The target is a contact-dependent growth inhibition system immunity protein from Streptomyces.

Target sequence: MTRSPNRDRCLEELERDCWPVPPADATRLVATAHALRRRPIGELTAEDMRLLIGQDIALPYLLPLALKVLRDNPMAEGDMLRG

Starting antibody Fv, numbered sequentially along each chain, with its residues marked VH or VL below: VH: QVQLQQSGSELVRPGASVKLSCKASGYTFTLHPIHWVKQRPGQGLEWIGTIEPYNGKTYYDEKFKNKATLTVDTSSSTAFMQLSSLTSEDSAVYFCTRRNVDVDLPISLDYWGQGTLVTVSA VL: QAVVTQESALTTSPGETVTLTCRSSTGAVTTSNFANWVQEKPDHFFTGLIGDTKHRLPGVPARFSGSLIGHKAALTITGAQTEDESVYFCALFYGKLLVFGGGTKLTVL

Co-folded model of the target and the binder:
């Protein structure tokens, strides 16, 4: 069975929503969110996902993934268990 | 086992409103978007819109954004579609379908409800 | 608004290979459209066949495969069977929006 390519995709690809380059004076939160949206989702850490979920970014893709991470390492998850 | 169970058929008058339901079971309802689809007799499928159950965000085809209103009740794992100002053009079978967004599976319309017949009759 | 176009009808015979296509009015279909193929069986019974361009959904027979051919999404049935006589819809995602093709009626004689 061929492995799904989704973990090699970034959120920008999955959402088909290319955000403009952030302004030079963007807050650290904004700049980080932009950068994380362009990283392969399989490389996102629990902390990265917490940041994105807290900002209501890409919830359909991140919530299932976050629950898998919590299932595998429940002691690490902080606020990811909102459901 | 994943199931989408839709409400029973509706016979309604022009100008009325109707609210259709789609009850999900066998998976975590809040995680996967629900799409609503229209099929008129002898016709193909039209996408109406999508709802993300976790946050209630909705997206509509332009043709339907003044016709359909999508909502969810997360406590009952149920998605709803209200159709307003009904006309004969709204007579159709309406389906809900789940978009799987689990990244270890294909992005897909993997489960479909059985459909709800709406008949608008004077 | 994007328009998704499919053959209205195709005829094949048992054991033959048939390919259904799905074209986008906006340009080439790519993996970013996450092409889906859905089968309508009698009595308005819909079931997913292919998601994300080429991936068979669980329980779908191996004779069904998805691909990109040229600028179109394609569903290939290798060794068609009489029970494959159905209507097949493709669906393409455009960001948050979804568009269905008009459906292809496949006849197996």
């Amino acid at each position: 069975m061929t492995r799904s390519p989704n973990r090699d995709r970034c959120l920008e690809e999955l959402e088909r929503d290319c955000w403009p380059v952030p302004p030079a004076d963007a807050t650290r939160l904004v700049a980080t969110a932009h950068a994380l949206r362009r990283r392969p989702i399989g490389e996102l850490t629990a902390e990265d996902m917490r940041l994105l979920i807290g900002q209501d970014i890409a919830l359909p893709y991140l919530l299932p993934l976050a629950l898998k991470v919590l299932r595998d390492n429940p002691m690490a998850e902080g606020d990811m268990l909102r459901g | 086992q994943v199931q989408l169970q839709q409400s029973g058929s509706e016979l309604v008058r022009p100008g009325a409103s109707v609210k259709l339901s789609c009850k999900a079971s066998g998976y975590t309802f809040t995680l996967h978007p629900i799409h609503w689809v229209k099929q008129r007799p002898g016709q193909g499928l039209e996408w109406i819109g999508t709802i993300e159950p976790y946050n209630g965000k909705t997206y509509y085809d332009e043709k339907f954004k003044n016709k359909a209103t999508l909502t969810v009740d997360t406590s009952s794992s149920t998605a709803f579609m209200q159709l307003s100002s009904l006309t004969s053009e709204d007579s159709a079978v309406y389906f809900c379908t789940r978009r799987n967004v689990d990244v270890d599976l294909p992005i897909s319309l993997d489960y479909w409800g059985q459909g709800t017949l709406v008949t608008v009759s004077a | 608004q994007a328009v998704v176009t499919q053959e209205s009808a195709l005829t094949t015979s048992p054991g033959e290979t048939v390919t259904l296509t799905c074209r986008s009015s906006t340009g080439a279909v790519t993996t970013s459209n996450f092409a889906n193929w859905v089968q309508e069986k009698p009595d308005h019974f819909f079931t997913g066949l292919i998601g994300d361009t080429k991936h068979r959904l669980p329980g779908v027979p191996a004779r069904f495969s998805g691909s990109l051919i040229g600028h179109k999404a394609a569903l290939t049935i290798t060794g068609a069977q009489t029970e494959d006589e159905s209507v097949y819809f493709c669906a393409l995602f455009y960001g948050k929006l979804l568009v269905f093709g008009g459906g292809t009626k496949l006849t197996v004689l």

All structures and binding effects here are computational predictions, not measurements.

VH Asp102→Ala/VL Asn33→Arg is worth a look, because it is predicted to impair binding relative to the starting design. In CDR-H3, alanine gives up the salt bridge to target Lys68 and only grazes Asn6, while the new CDR-L1 arginine finds no steady partner. The binder shifts, losing contacts with target Pro60, Leu63 and Leu67 and bringing VH Arg99 near the like-charged Arg16. Either substitution could be responsible, and neither is kept.

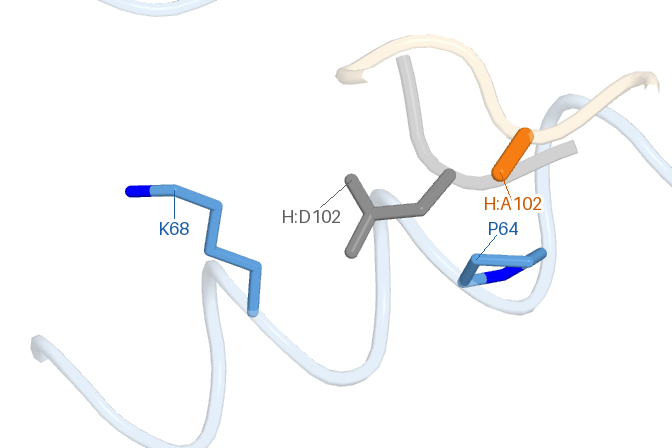
VH Asp102→Ala near target Pro64 and Lys68, with the old side chain gray, the new one orange and target residues blue. Dashes in these pictures mark polar contacts in a single prediction; the description keeps to bonds found in a majority of the models.

In the VH Arg99→Glu/Ile107→Tyr variant, the predicted bond with the target is stronger than in the starting design. VH Arg99 only brushed target Pro60, whereas glutamate forms a salt bridge with Arg16. VH Ile107 rested against target Asn6 and Tyr61; tyrosine lies against Arg16 and Tyr61 and hydrogen-bonds to both, and to the Leu14 backbone. Reversing the charge near a target arginine plausibly helps, though the two CDR-H3 effects cannot be separated. This becomes the best design so far.

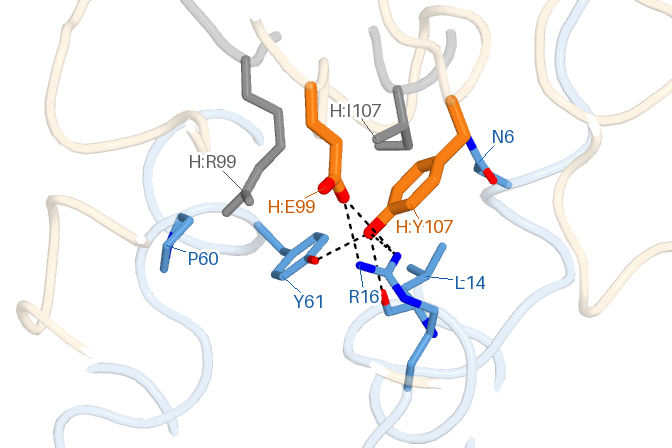
VH Arg99→Glu/Ile107→Tyr with target Asn6, Leu14, Arg16, Pro60 and Tyr61.

Adding VL Phe34→Glu/Phe93→Ile to the binder should make binding weaker. The CDR-L1 glutamate replaces ring packing against target Arg9 and Arg16 with salt bridges to both, and the CDR-L3 isoleucine still meets Arg16. Hydrogen bonds to the target's Arg9 and Leu14 disappear elsewhere. These arginines may be better served by a flat aromatic face than by another charge, and the pair is dropped.

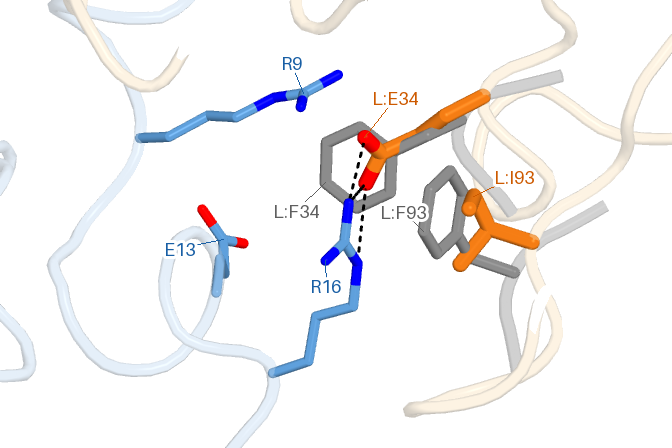
VL Phe34→Glu/Phe93→Ile with target Arg9, Glu13 and Arg16.

VL Thr31→Lys has essentially no predicted effect on binding. This CDR-L1 position hydrogen-bonds to target Arg9 through its backbone, which lysine does just as threonine did. VH Tyr107 loses its hydrogen bonds to target Leu14 and Tyr61 without an apparent net cost. The best design so far stays as it is.

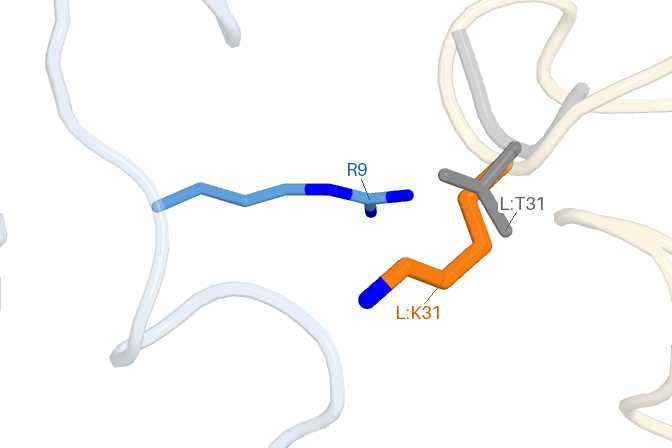
VL Thr31→Lys beside target Arg9.

The VH Asp102→Pro/VL Phe93→Ile variant shows roughly unchanged binding in the model. Proline trades the salt bridge with target Lys68 for packing against Leu14 and Tyr61, and neighbouring VH Val103 gains contact with Tyr61 and Leu65. The isoleucine again keeps its contact with target Arg16. The VH Asp102 salt bridge thus seems replaceable, perhaps because nonpolar packing compensates. Neither substitution is carried forward.

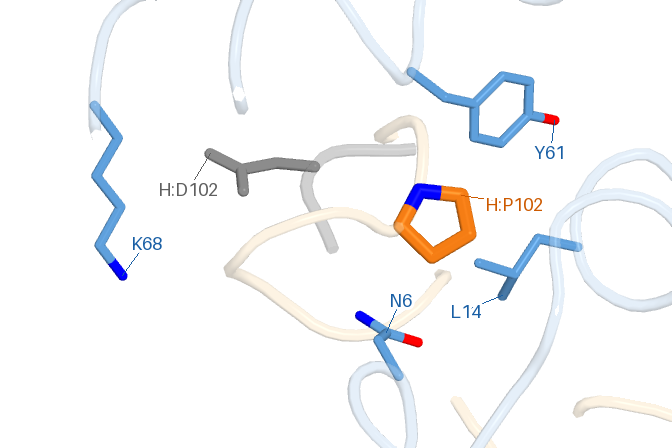
VH Asp102→Pro with target Asn6, Leu14, Tyr61 and Lys68.

The VH Val101→Lys/Asp102→Glu variant is expected to bind the target about as well as the best design so far. Lysine keeps valine's contact with target Tyr61, adds a hydrogen bond to it and reaches Pro60, while glutamate preserves the salt bridge to Lys68. VH Glu99, however, loses its salt bridge to target Arg16. Gains and losses may cancel, and the pair is left out.

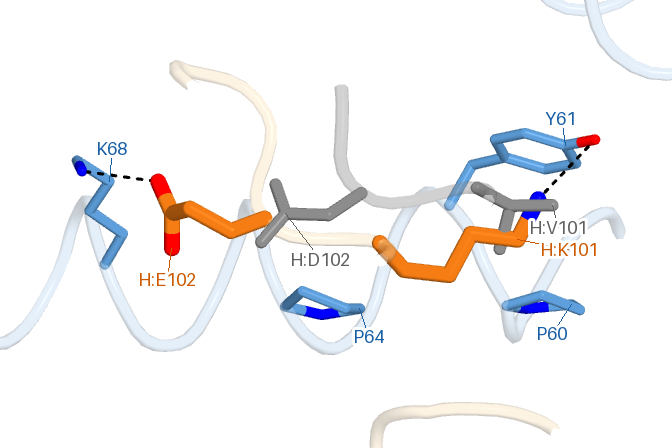
VH Val101→Lys/Asp102→Glu with target Pro60, Tyr61, Pro64 and Lys68.

VL His55→Gln is worth a look, because it is predicted to leave binding about where it was. The CDR-L2 histidine lies against Thr2 and Pro5 at the target's N-terminus, and glutamine retains only Pro5. The Thr2 contact therefore appears to contribute little. The histidine stays.

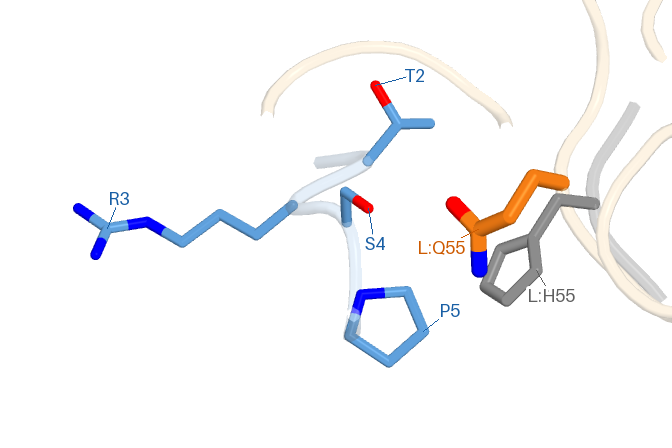
VL His55→Gln with target Thr2, Arg3, Ser4 and Pro5.

In the VH Tyr54→Ala/VL Phe93→Asp variant, the modelled bond with the target is far weaker than in the best design so far. The CDR-H2 tyrosine covers target Leu59 and Pro60, whereas alanine manages only a glancing contact with Leu63. The aspartate gains a salt bridge to target Arg16, but that does not rescue the pair. Uncovering the hydrophobic patch is a plausible cause, although losing the ring at VL position 93 may also count. Both are discarded.

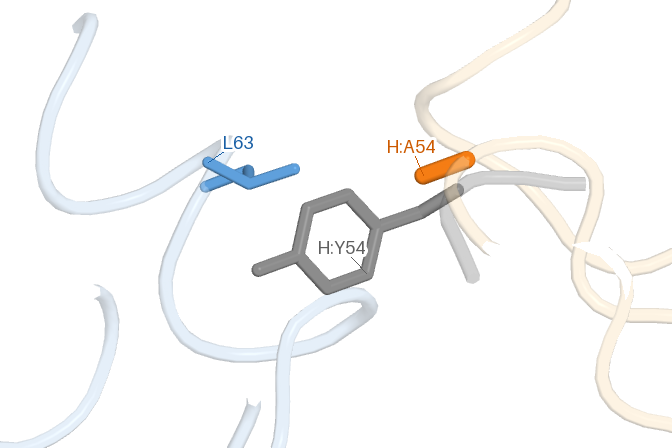
VH Tyr54→Ala near target Leu63, with the old binder laid onto the new pose.

Adding VH Leu105→Ile/VL Asp52→Glu should make binding much weaker. The CDR-H3 leucine hydrogen-bonds through its backbone to target Asn6, and isoleucine loses that bond, possibly because its branching crowds the main chain. The longer CDR-L2 glutamate keeps the salt bridge to target Arg9 and adds a hydrogen bond to Asn6, but VL Thr31 and VL Phe34 both lose their hold on Arg9. These conservative substitutions seem to disturb a closely fitted region, and neither is kept.

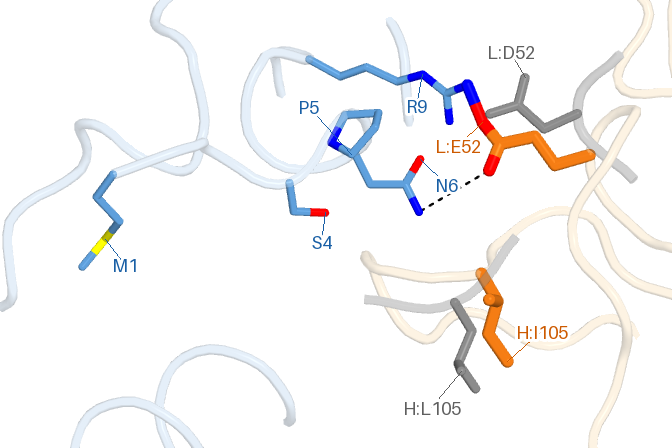
VH Leu105→Ile/VL Asp52→Glu with target Ser4, Pro5, Asn6 and Arg9.

VH Pro106→Tyr/VL Thr31→Ser has no appreciable effect on predicted binding. The CDR-H3 proline only skims target Ser4, while tyrosine settles against Pro5. Serine maintains the backbone hydrogen bond to target Arg9, as lysine did. Extra contact with the target's N-terminal loop seems to bring little, and the best design so far is unchanged.

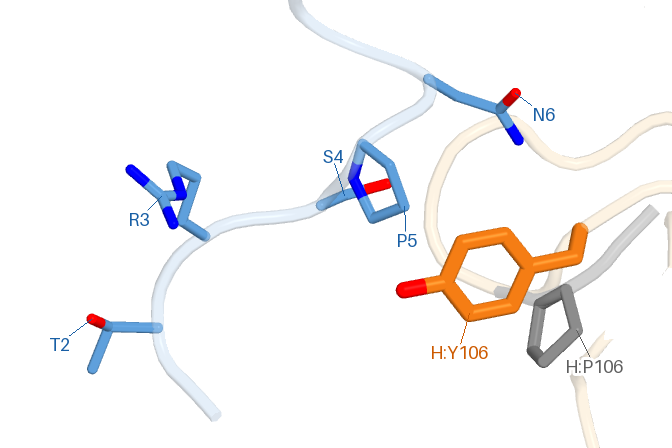
VH Pro106→Tyr with target Thr2, Arg3, Ser4, Pro5 and Asn6.

The VH Asn100→Arg variant shows improved computed binding. Neither side chain makes steady contact with the target, so direct contacts do not explain the gain. Nearby, a backbone hydrogen bond to target Asn6 passes from VH Val103 to VH Asp102, and the valine gains packing against Tyr61 and Leu65, while VL Thr31 loses its bond to Arg9. The arginine may act indirectly on how CDR-H3 sits. This is now the best design so far.

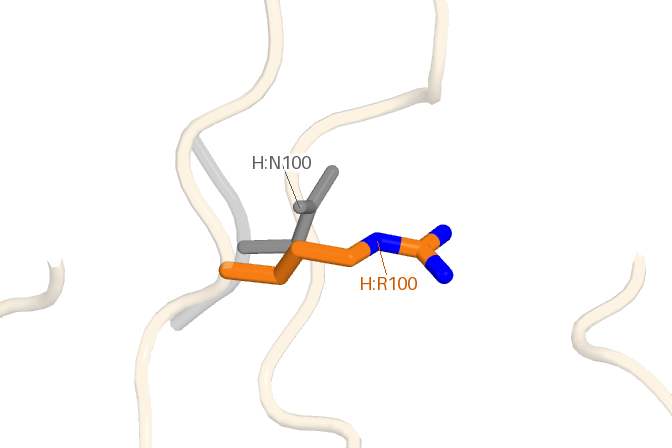
VH Asn100→Arg, with no target residue close enough to be drawn.

The VH Tyr54→Leu variant is predicted to bind the target far worse. Leucine still touches target Leu59 and Pro60, but the binder shifts, breaking the VH Glu99 salt bridge to Arg16 and the VH Asp102 hydrogen bond to Asn6. As this substitution comes alone, it suggests that hydrophobicity is not enough here, and that the broad ring helps seat the whole binder. Tyrosine is retained.

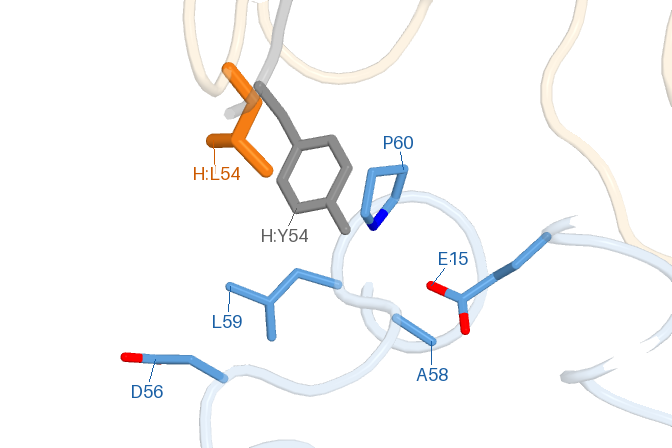
VH Tyr54→Leu with target Asp56, Ala58, Leu59 and Pro60.

VH Leu105→Phe/VL Phe34→Ile is worth a look, because it greatly impairs predicted binding. The new phenylalanine keeps the backbone hydrogen bond to target Asn6, so that bond alone is no safeguard. Isoleucine still meets target Arg16 but no longer reaches Arg9, and CDR-H3 loses packing against Pro60 and Lys68. Each position has now been altered in two unfavourable pairs, though never alone, and both keep their original residues.

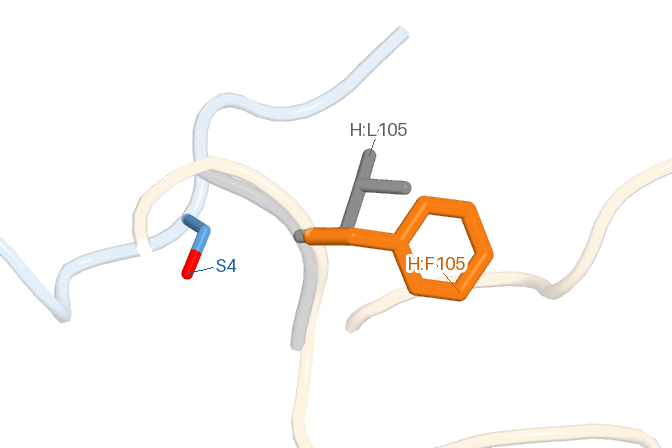
VH Leu105→Phe beside target Ser4.

In the VH Tyr107→Gln/VL Thr31→Lys variant, the computed bond with the target is stronger than in the best design so far. Glutamine gives up tyrosine's packing and hydrogen bonds with target Leu14 and Tyr61 and only brushes Arg16. Lysine, like the threonine before it, hardly reaches target Arg9, while VL Lys96 gains contact with Asp17. The contacts do not account well for the improvement. The lysine was neutral alone in an earlier background, which hints at the glutamine without proving it. Both are carried forward.

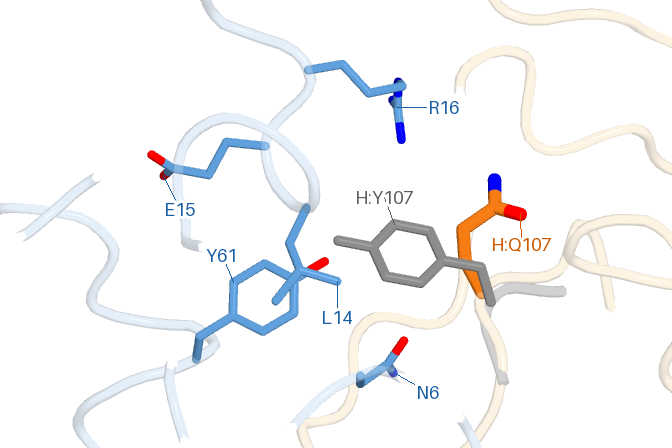
VH Tyr107→Gln with target Asn6, Leu14, Glu15, Arg16 and Tyr61.

Adding VH Tyr54→Phe/Gln107→Glu should make binding no different. Phenylalanine covers target Leu59 and Pro60 as tyrosine does, which suggests that the ring matters and the hydroxyl is dispensable. Glutamate stays at the fringe of target Arg16 and forms no salt bridge. The pair is not adopted.

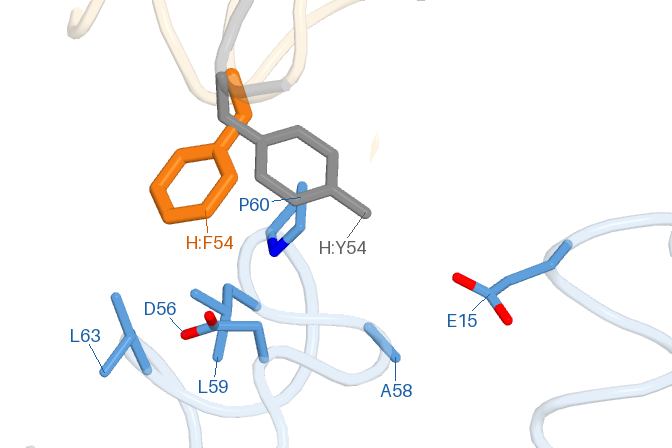
VH Tyr54→Phe with target Asp56, Ala58, Leu59, Pro60 and Leu63.

VH Pro106→Met weakens predicted binding. Proline now rests against target Ser4, and methionine contacts Pro5 instead. VH Asp102 loses its backbone hydrogen bond to target Asn6, and VH Val103 loses Ile41. Proline may help hold this version of CDR-H3 in shape, although tyrosine was tolerated before the loop's later changes, so the ring constraint is not always required. Proline stays.

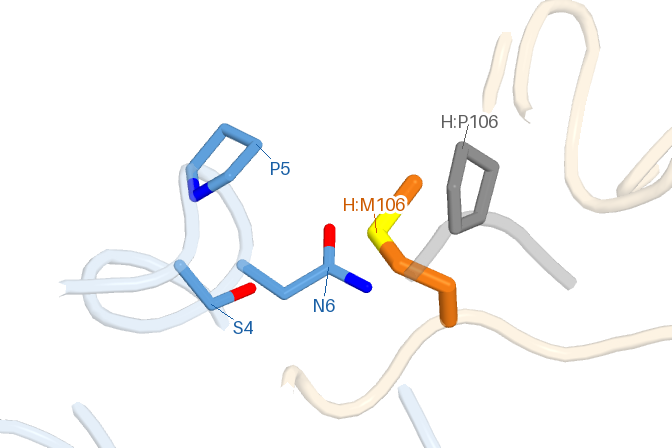
VH Pro106→Met with target Ser4, Pro5 and Asn6.

The VL His55→Tyr variant shows essentially unchanged binding in the prediction. Histidine now only skims the target from Thr2 to Pro5, while tyrosine sits more firmly against Ser4 and Pro5. As with glutamine, altering this contact appears to matter little, and the substitution is not kept.

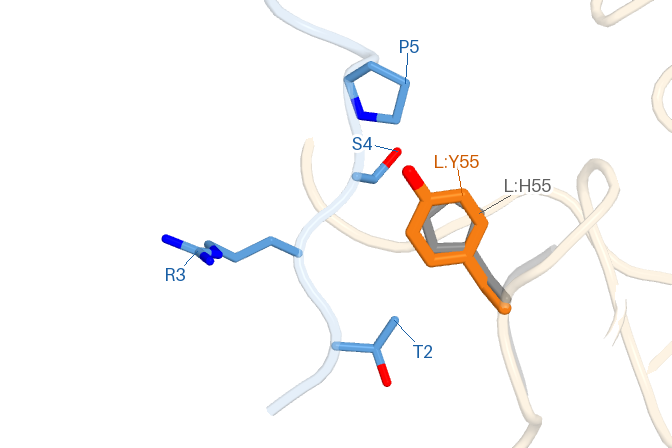
VL His55→Tyr with target Thr2, Arg3, Ser4 and Pro5.

The best design overall carries VH Arg99→Glu/Asn100→Arg/Ile107→Gln and VL Thr31→Lys. It is predicted to bind far better than the starting design, with a confidently modelled interface.

Final sequence: VH: QVQLQQSGSELVRPGASVKLSCKASGYTFTLHPIHWVKQRPGQGLEWIGTIEPYNGKTYYDEKFKNKATLTVDTSSSTAFMQLSSLTSEDSAVYFCTRERVDVDLPQSLDYWGQGTLVTVSA VL: QAVVTQESALTTSPGETVTLTCRSSTGAVTKSNFANWVQEKPDHFFTGLIGDTKHRLPGVPARFSGSLIGHKAALTITGAQTEDESVYFCALFYGKLLVFGGGTKLTVL

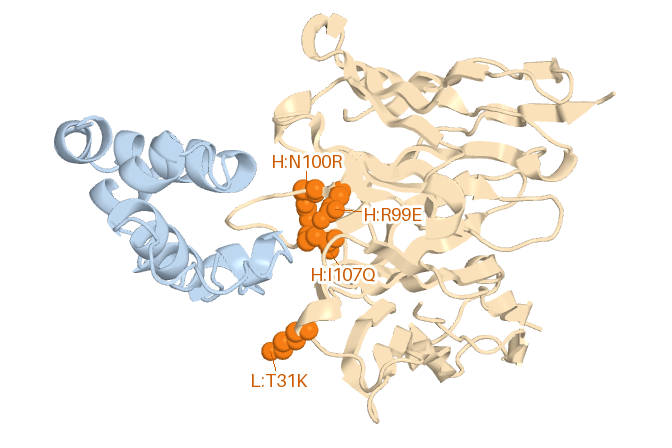
The final complex, with the target pale blue, the binder pale orange and side chains that differ from the start as orange spheres.

Against this target, the predictions favor an aromatic ring at VH position 54 over target Leu59 and Pro60, with CDR-H3 carrying much of the remaining interface. There, VH Val101 covers target Pro60 and Tyr61, VH Val103 fits among Ile41, Tyr61, Leu65 and Lys68, and the backbones of VH Asp102 and VH Leu105 hydrogen-bond to Asn6. The target's basic residues are met by acids: VH Glu99 at Arg16, VH Asp104 at Arg7 and Lys68, and VL Asp52 at Arg9. VL Phe34 adds an aromatic face against target Arg9 and Arg16. The predictions also favor arginine at VH position 100 and, less certainly, glutamine or glutamate at VH position 107, despite little or no direct contact.

They argue against replacing the ring at VH position 54 with an aliphatic side chain, and against methionine at VH position 106. On evidence from paired substitutions only, VH Leu105, VL Phe34 and VL Asp52 are best left alone, while VL positions 31 and 55 appear tolerant. Extra salt bridges are no sure gain, since both designs that traded an aromatic ring for an acid beside target Arg16 are predicted to bind worse.